Mutating a minibinder against UPF0122 protein D7V82_03080

The target is the bacterial UPF0122 protein D7V82_03080, or possibly one domain of it. The site is a mostly helical surface toward its C terminus.

Target sequence: MMEQTRKGEGLEERIELSLLYDFYGALLKENQQRMFEASVLEDYNFTEIAEEEGISRQGAYDAIKRAAKQLRVYEEKLGLVAKFERQKELVKALHNELQGLGVPEEEERWKRVFKILEDILEE

Starting binder, 68 residues: SSPAERKRKLREVMQVILEVLKQEKGIDPEELREAIKRIVRKLAELLGVEDEEDIEEVIQEALDEMFN

Here is the predicted structure of the unmutated complex.
Amino acid sequence: MMEQTRKGEGLEERIELSLLYDFYGALLKENQQRMFEASVLEDYNFTEIAEEEGISRQGAYDAIKRAAKQLRVYEEKLGLVAKFERQKELVKALHNELQGLGVPEEEERWKRVFKILEDILEE
Amino acid sequence: SSPAERKRKLREVMQVILEVLKQEKGIDPEELREAIKRIVRKLAELLGVEDEEDIEEVIQEALDEMFN
Repeated sequence: MMEQTRKGEGLEERIELSLLYDFYGALLKENQQRMFEASVLEDYNFTEIAEEEGISRQGAYDAIKRAAKQLRVYEEKLGLVAKFERQKELVKALHNELQGLGVPEEEERWKRVFKILEDILEE
Repeated sequence: SSPAERKRKLREVMQVILEVLKQEKGIDPEELREAIKRIVRKLAELLGVEDEEDIEEVIQEALDEMFN
């Protein structure tokens, strides 16, 4: 099971699904959002979710699985998570370039450079 | 944003970085020259500057400011 698997096996998938939800969760129907959040973000089991939503345990599982598939389809088409991850890689590489040149990690100068980058990238 | 605006932002961020680099002593000039080129290209990708002529122009401007 995706969310209720053995410790360690589902962590990477839960991180992936959480990122997908950050970018695309608003595109899901409201009941899907509730169930997905309960399962993936808050770690409720399917029995608890089914009771809260007034549906069968299988129904909750199927709805959450369908929501996860929909989120992945959005990422296949839009690539926003991949773009975000690439941007993180580039910022990290930039940090390493400056550190390798001996630029001190003085908090104000570092913060100013990367604060400007963050502001520009959010546009 | 427009390509011209993205190029302006690239210059803006690069100017801040150059001011930081000017305060560092003892950086090997050849190492610094190559690092500046890599930095501009990383910033260009981050900011969406895709025109190679624009990227090379910003590289040359940065090198001129640091070394000329």

All structures and binding effects here come from computed models of the complex, and none is measured.

The binder starts with helix 1 against target Val113, Ile116, Leu117 and Ile120, and helix 2 along the target stretch from Arg86 to Leu101. Each mutant is made from the best design so far, the baseline, and compared with it. All mutations are in the binder.

With Arg38Tyr/Ile39Val in place, the target is predicted to be engaged far worse than by the baseline. In helix 2, Arg38 forms a salt bridge with target Glu97, and Ile39 rests against target Leu94 and Glu97. Tyrosine removes the charge and valine shortens the hydrophobic side chain. Either could matter, but the mutant has no reliable modelled pose.

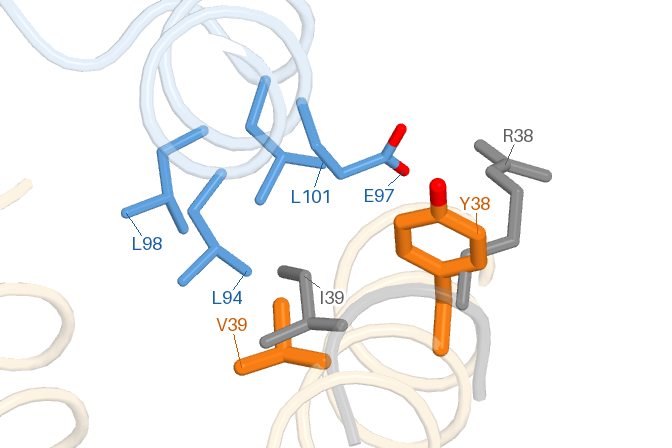
Arg38Tyr/Ile39Val, with old side chains in gray, new ones in orange, and target Leu94, Glu97, Leu98 and Leu101 in blue. In every panel, a dashed line is a polar contact in that particular model; the text follows the consensus of the predictions, so the two can differ.

In models of the complex, Ile27Asp/Leu46Phe binds less favorably than the baseline. Loop residue Ile27 covers target Leu101, while Leu46 in helix 2 fits among target Gln87, Leu90, Val91 and Leu121. The new contacts are uncertain, but a charge beside leucine or a ring in a snug space could each be costly.

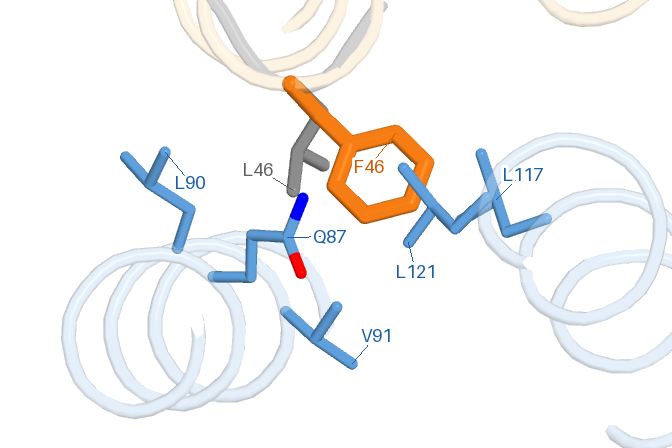
Leu46Phe, overlaid on the baseline pose, with target Gln87, Leu90, Val91 and Leu121.

The Ala35Leu/Glu45Arg mutant is expected to bind far less avidly than the baseline. In helix 2, Ala35 lies against target Leu101, and Glu45 pairs with target Arg86 while touching Leu90. No dependable pose emerges. Leucine may crowd a close approach of the helices, and arginine would face a like charge.

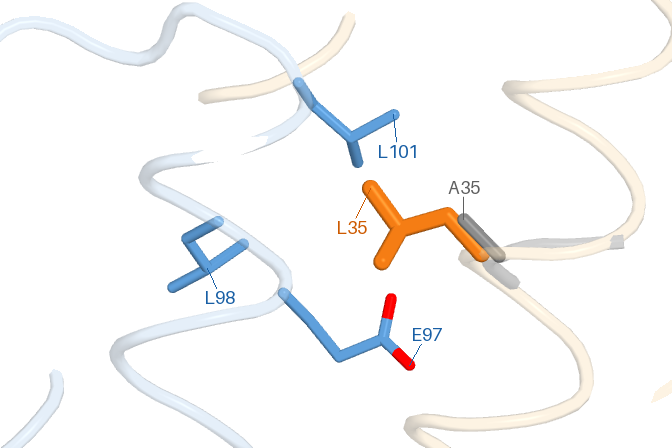
Ala35Leu, overlaid on the baseline pose, with target Glu97, Leu98 and Leu101.

The predicted effect of Ala35Leu/Leu46Pro on binding is a large reduction. Again the binder cannot be placed with confidence. Proline would give up much of the leucine's packing around target Leu90 and Val91 and may distort helix 2. Both mutants carrying Ala35Leu fare badly, though neither isolates it.

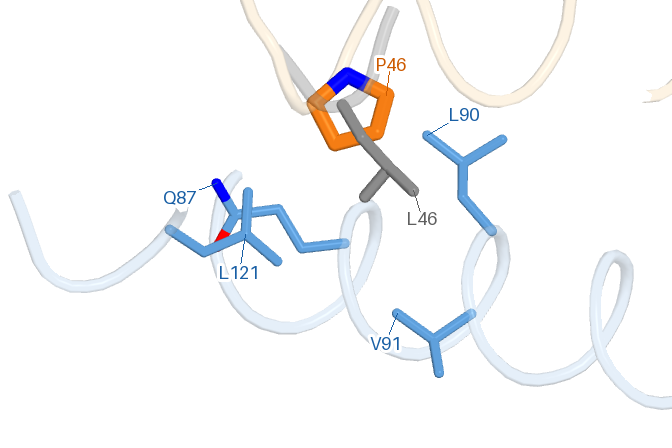
Leu46Pro, overlaid on the baseline pose, with target Gln87, Leu90, Val91 and Leu121.

If Ile17Val/Glu31Ala is introduced, the computed verdict for binding is impairment. Ile17 in helix 1 touches target Val113, and Glu31 in helix 2 touches target Leu101. Both mutations shorten a side chain and may thin the packing, although there is no trustworthy pose to confirm it.

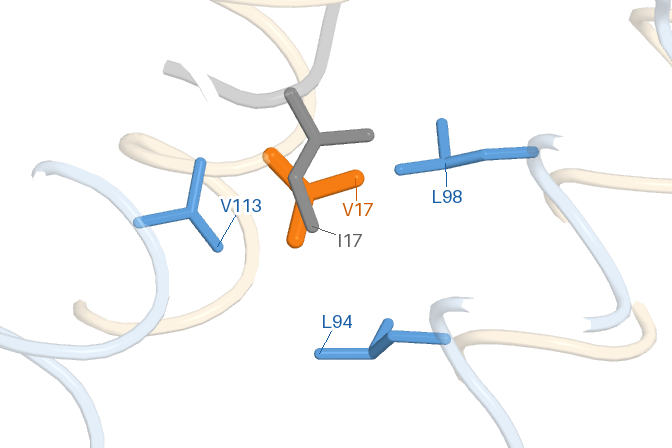
Ile17Val with target Leu94, Leu98 and Val113.

The binder is next modified through Lys42Leu/Leu47Val, and its predicted affinity rises. Lys42 in helix 2 contacts target Leu90 and Ala93 and bridges to Glu97; of these, leucine keeps only Ala93. Val47 meets target Ile120 as Leu47 does. The contacts do not explain the gain, though leucine may better suit the largely nonpolar surface near position 42. Both mutations enter the baseline.

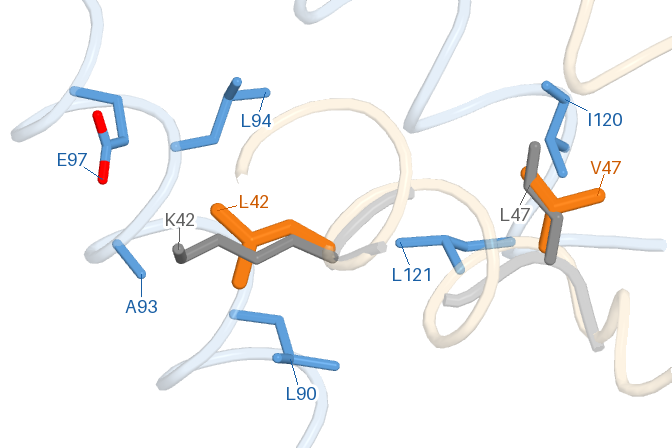
Lys42Leu/Leu47Val with target Leu90, Ala93, Leu94, Glu97 and Ile120.

With Val20Arg/Glu45Met in place, modelled binding is worse than for the new baseline. Val20 in helix 1 touches target Val103 and Arg109, with a backbone hydrogen bond to the latter. Arginine loses that bond and Val103, but reaches target Trp110 and pairs with Glu107, which also ends up near the like charge of binder Glu24. Met45 keeps target Leu90 but loses the Arg86 salt bridge. Poorer charge matching overall may outweigh the added contacts.

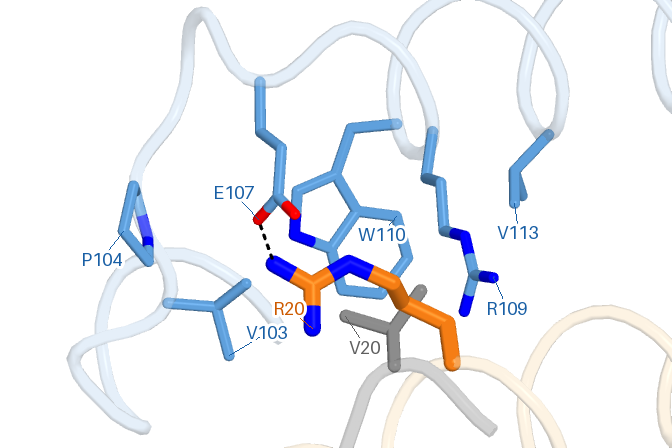
Val20Arg with target Val103, Glu107, Arg109 and Trp110.

In the computed complex, Glu24Tyr/Met66Phe binds less favorably than the baseline. Loop residue Glu24 touches target Val103 and forms a salt bridge with Arg109. Tyrosine keeps Val103, adds target Pro104 and hydrogen bonds to Glu107, which may not repay the lost bridge. Position 66 in helix 3 has no steady target contact either way, but could affect the binder's fold.

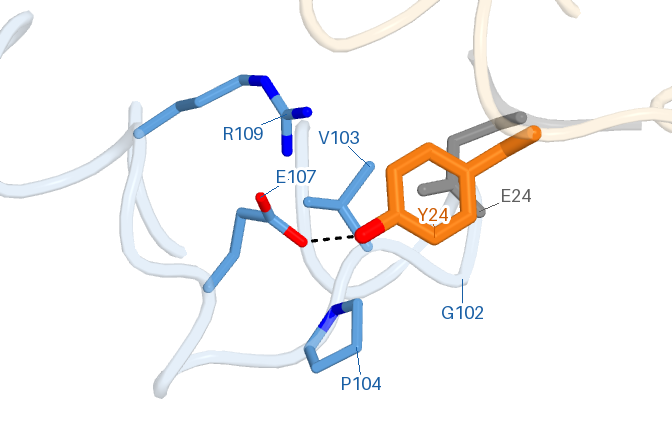
Glu24Tyr with target Val103, Pro104, Glu107 and Arg109.

The Leu21Phe/Glu24Tyr mutant is predicted to bind far less avidly than the baseline. Leu21 in helix 1 only grazes the target, whereas phenylalanine presses on target Leu101 and Trp110. Binder Ile17 and Val20 also meet Trp110, and Val20 leaves target Val103. Tyr24 again gives up the Arg109 bridge, a plausible shared cost, and the ring at 21 may further disturb the fit.

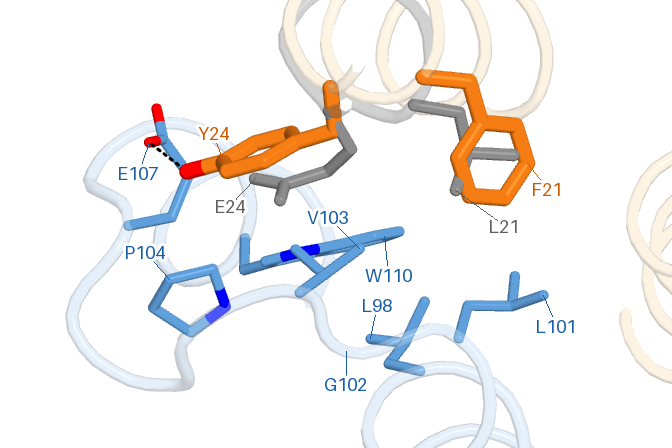
Leu21Phe/Glu24Tyr with target Leu101, Val103, Pro104, Glu107 and Trp110.

The computed effect of Glu19Tyr/Glu31Tyr on binding is about neutral. In helix 1, position 19 trades a salt bridge with target Arg112 for packing against Arg109. Tyr31 makes fuller contact with target Leu101, joined by binder Leu32. Gains and losses may cancel, and the baseline stays.

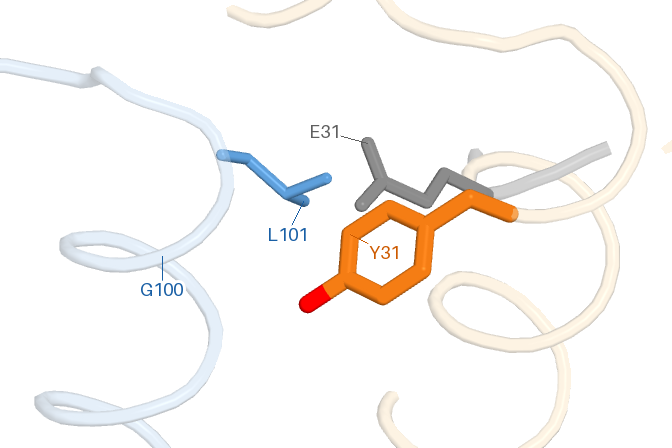
Glu31Tyr with target Gly100 and Leu101.

If Lys9Arg/Val20Glu is introduced, the predicted verdict for binding is improvement. Arg9 in helix 1 keeps the contact with target Ile120 and the bridge to Glu123. Glu20 retains the backbone hydrogen bond to target Arg109 and adds a salt bridge to it. Target Trp110 now touches binder Ile17, Glu20 and Leu21 and hydrogen bonds to Glu24. Glutamate plausibly complements this basic patch, though its share is not isolated. Both mutations are kept.

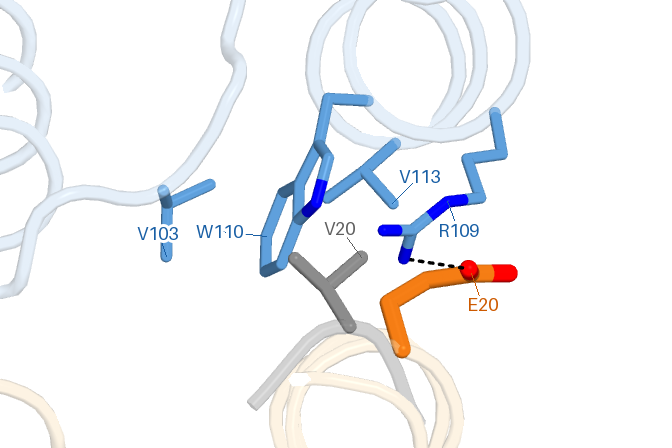
Val20Glu with target Val103, Arg109, Trp110 and Val113.

The binder is then modified through Lys7Leu/Val13Ile, and its modelled affinity rises. Position 7 has no lasting target contact before or after. Position 13, also in helix 1, moves from target Leu117 and Ile120 to Ile116. Binder Ile39, Leu43 and Leu46 gain target Leu98, Leu94 and Ile120 respectively, while binder Val16 loses Val113 and Ile116, and Ile17 loses its packing against Trp110. The binder may settle in a way that favors helix 2. Both mutations carry forward.

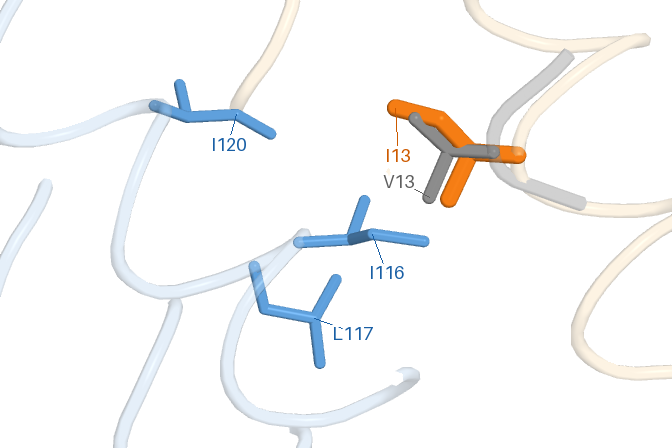
Val13Ile with target Ile116, Leu117 and Ile120.

With Glu31Tyr/Val47Met in place, the target is predicted to be engaged about as well as by the baseline. Tyr31 lies on target Leu101 as glutamate does, and Met47 reaches target Ile120, which valine only brushes. Binder Leu21 and Leu32 gain Leu101, but Ile39 loses target Leu98. Packing seems merely redistributed, and neither mutation is kept.

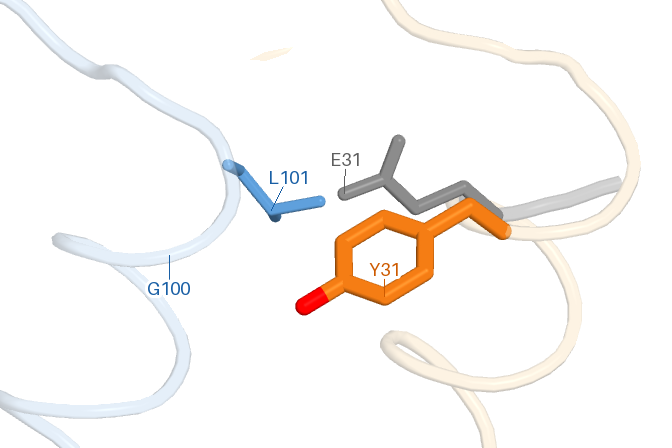
Glu31Tyr with target Gly100 and Leu101.

In models of the complex, Val47Leu/Glu65Val binds about as favorably as the baseline. Restoring leucine firms up contact with target Ile120, while position 65 in helix 3 has no steady contact in either form. This suggests that position 47 is tolerant and that the earlier gain owes more to Lys42Leu. The baseline is unchanged.

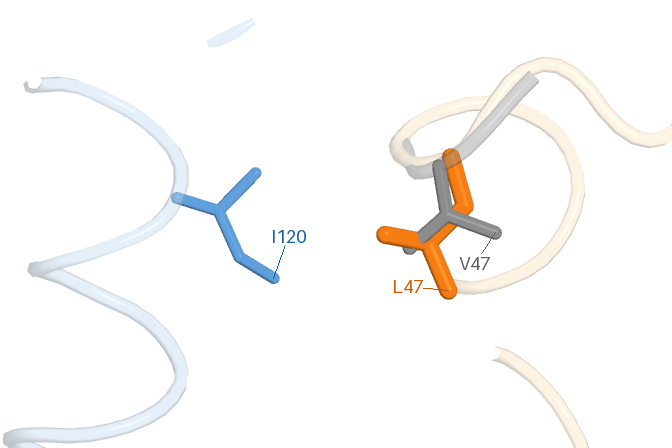
Val47Leu with target Ile120.

The Glu20Asp/Ile39His mutant is expected to bind far less avidly than the baseline. Glu20 by now bridges target Arg109 and Arg112, and Ile39 sits against target Leu94, Glu97 and Leu98. Aspartate keeps the charge but may lack the reach, and histidine puts a polar ring among leucines. With two changes and no reliable pose, the cause stays open.

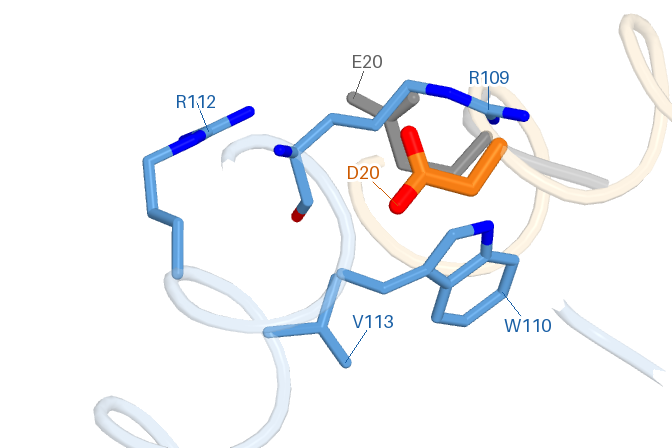
Glu20Asp, overlaid on the baseline pose, with target Arg109, Trp110 and Arg112.

The predicted effect of Arg9Lys/Ile17Leu on binding is about neutral. Lysine preserves the bridge to target Glu123, so either basic residue seems to serve. Leu17 rests against target Leu98, Trp110 and Val113, which isoleucine only skims, yet the added contact brings no evident gain. Neither mutation is kept.

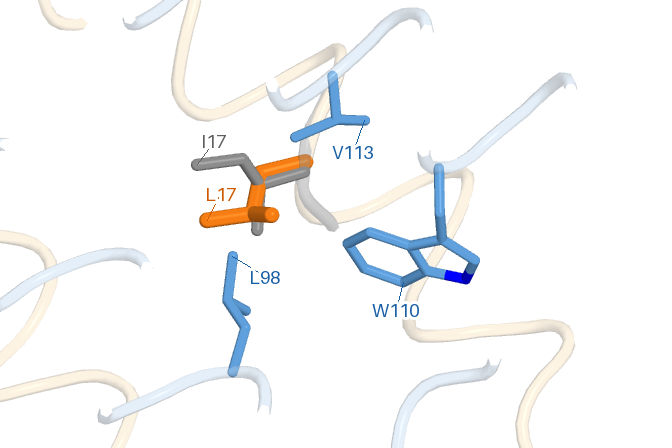
Ile17Leu with target Leu98, Trp110 and Val113.

The best design overall is Lys7Leu/Lys9Arg/Val13Ile/Val20Glu/Lys42Leu/Leu47Val. Its interface is confidently modelled, and its predicted binding is far better than at the start.

Final binder: SSPAERLRRLREIMQVILEELKQEKGIDPEELREAIKRIVRLLAELVGVEDEEDIEEVIQEALDEMFN

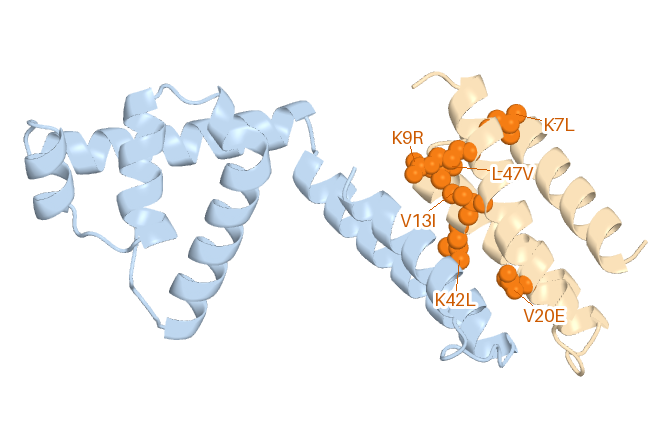
The final complex, with the target in pale blue, the binder in pale orange and side chains that differ from the start as orange spheres.

Against this target, the predictions favor an aliphatic binding face edged with complementary charges. Binder Ile39, Leu42, Leu43 and Leu46 cover the target helix around Leu90 and Leu94, while Ile27 and a small Ala35 meet target Leu101. Binder Ile13 and Leu21 contact target Ile116 and Trp110 respectively. At the edges, the models favor glutamates at 20 and 24 facing the target's Arg109 patch, Glu45 opposite target Arg86, Arg38 opposite target Glu97, and a basic residue at 9 for target Glu123. Binder position 31 tolerates glutamate or tyrosine, and 47 accepts valine, leucine or methionine.

Because the mutations come in pairs, what to avoid is inferred. The predictions disfavor losing the salt bridges at binder positions 24, 38 and 45, placing arginine or aspartate at 20, putting polar side chains at 27 or 39, adding bulk at 21, 35 or 46, and introducing proline into helix 2. Added contact alone does not reliably improve predicted binding.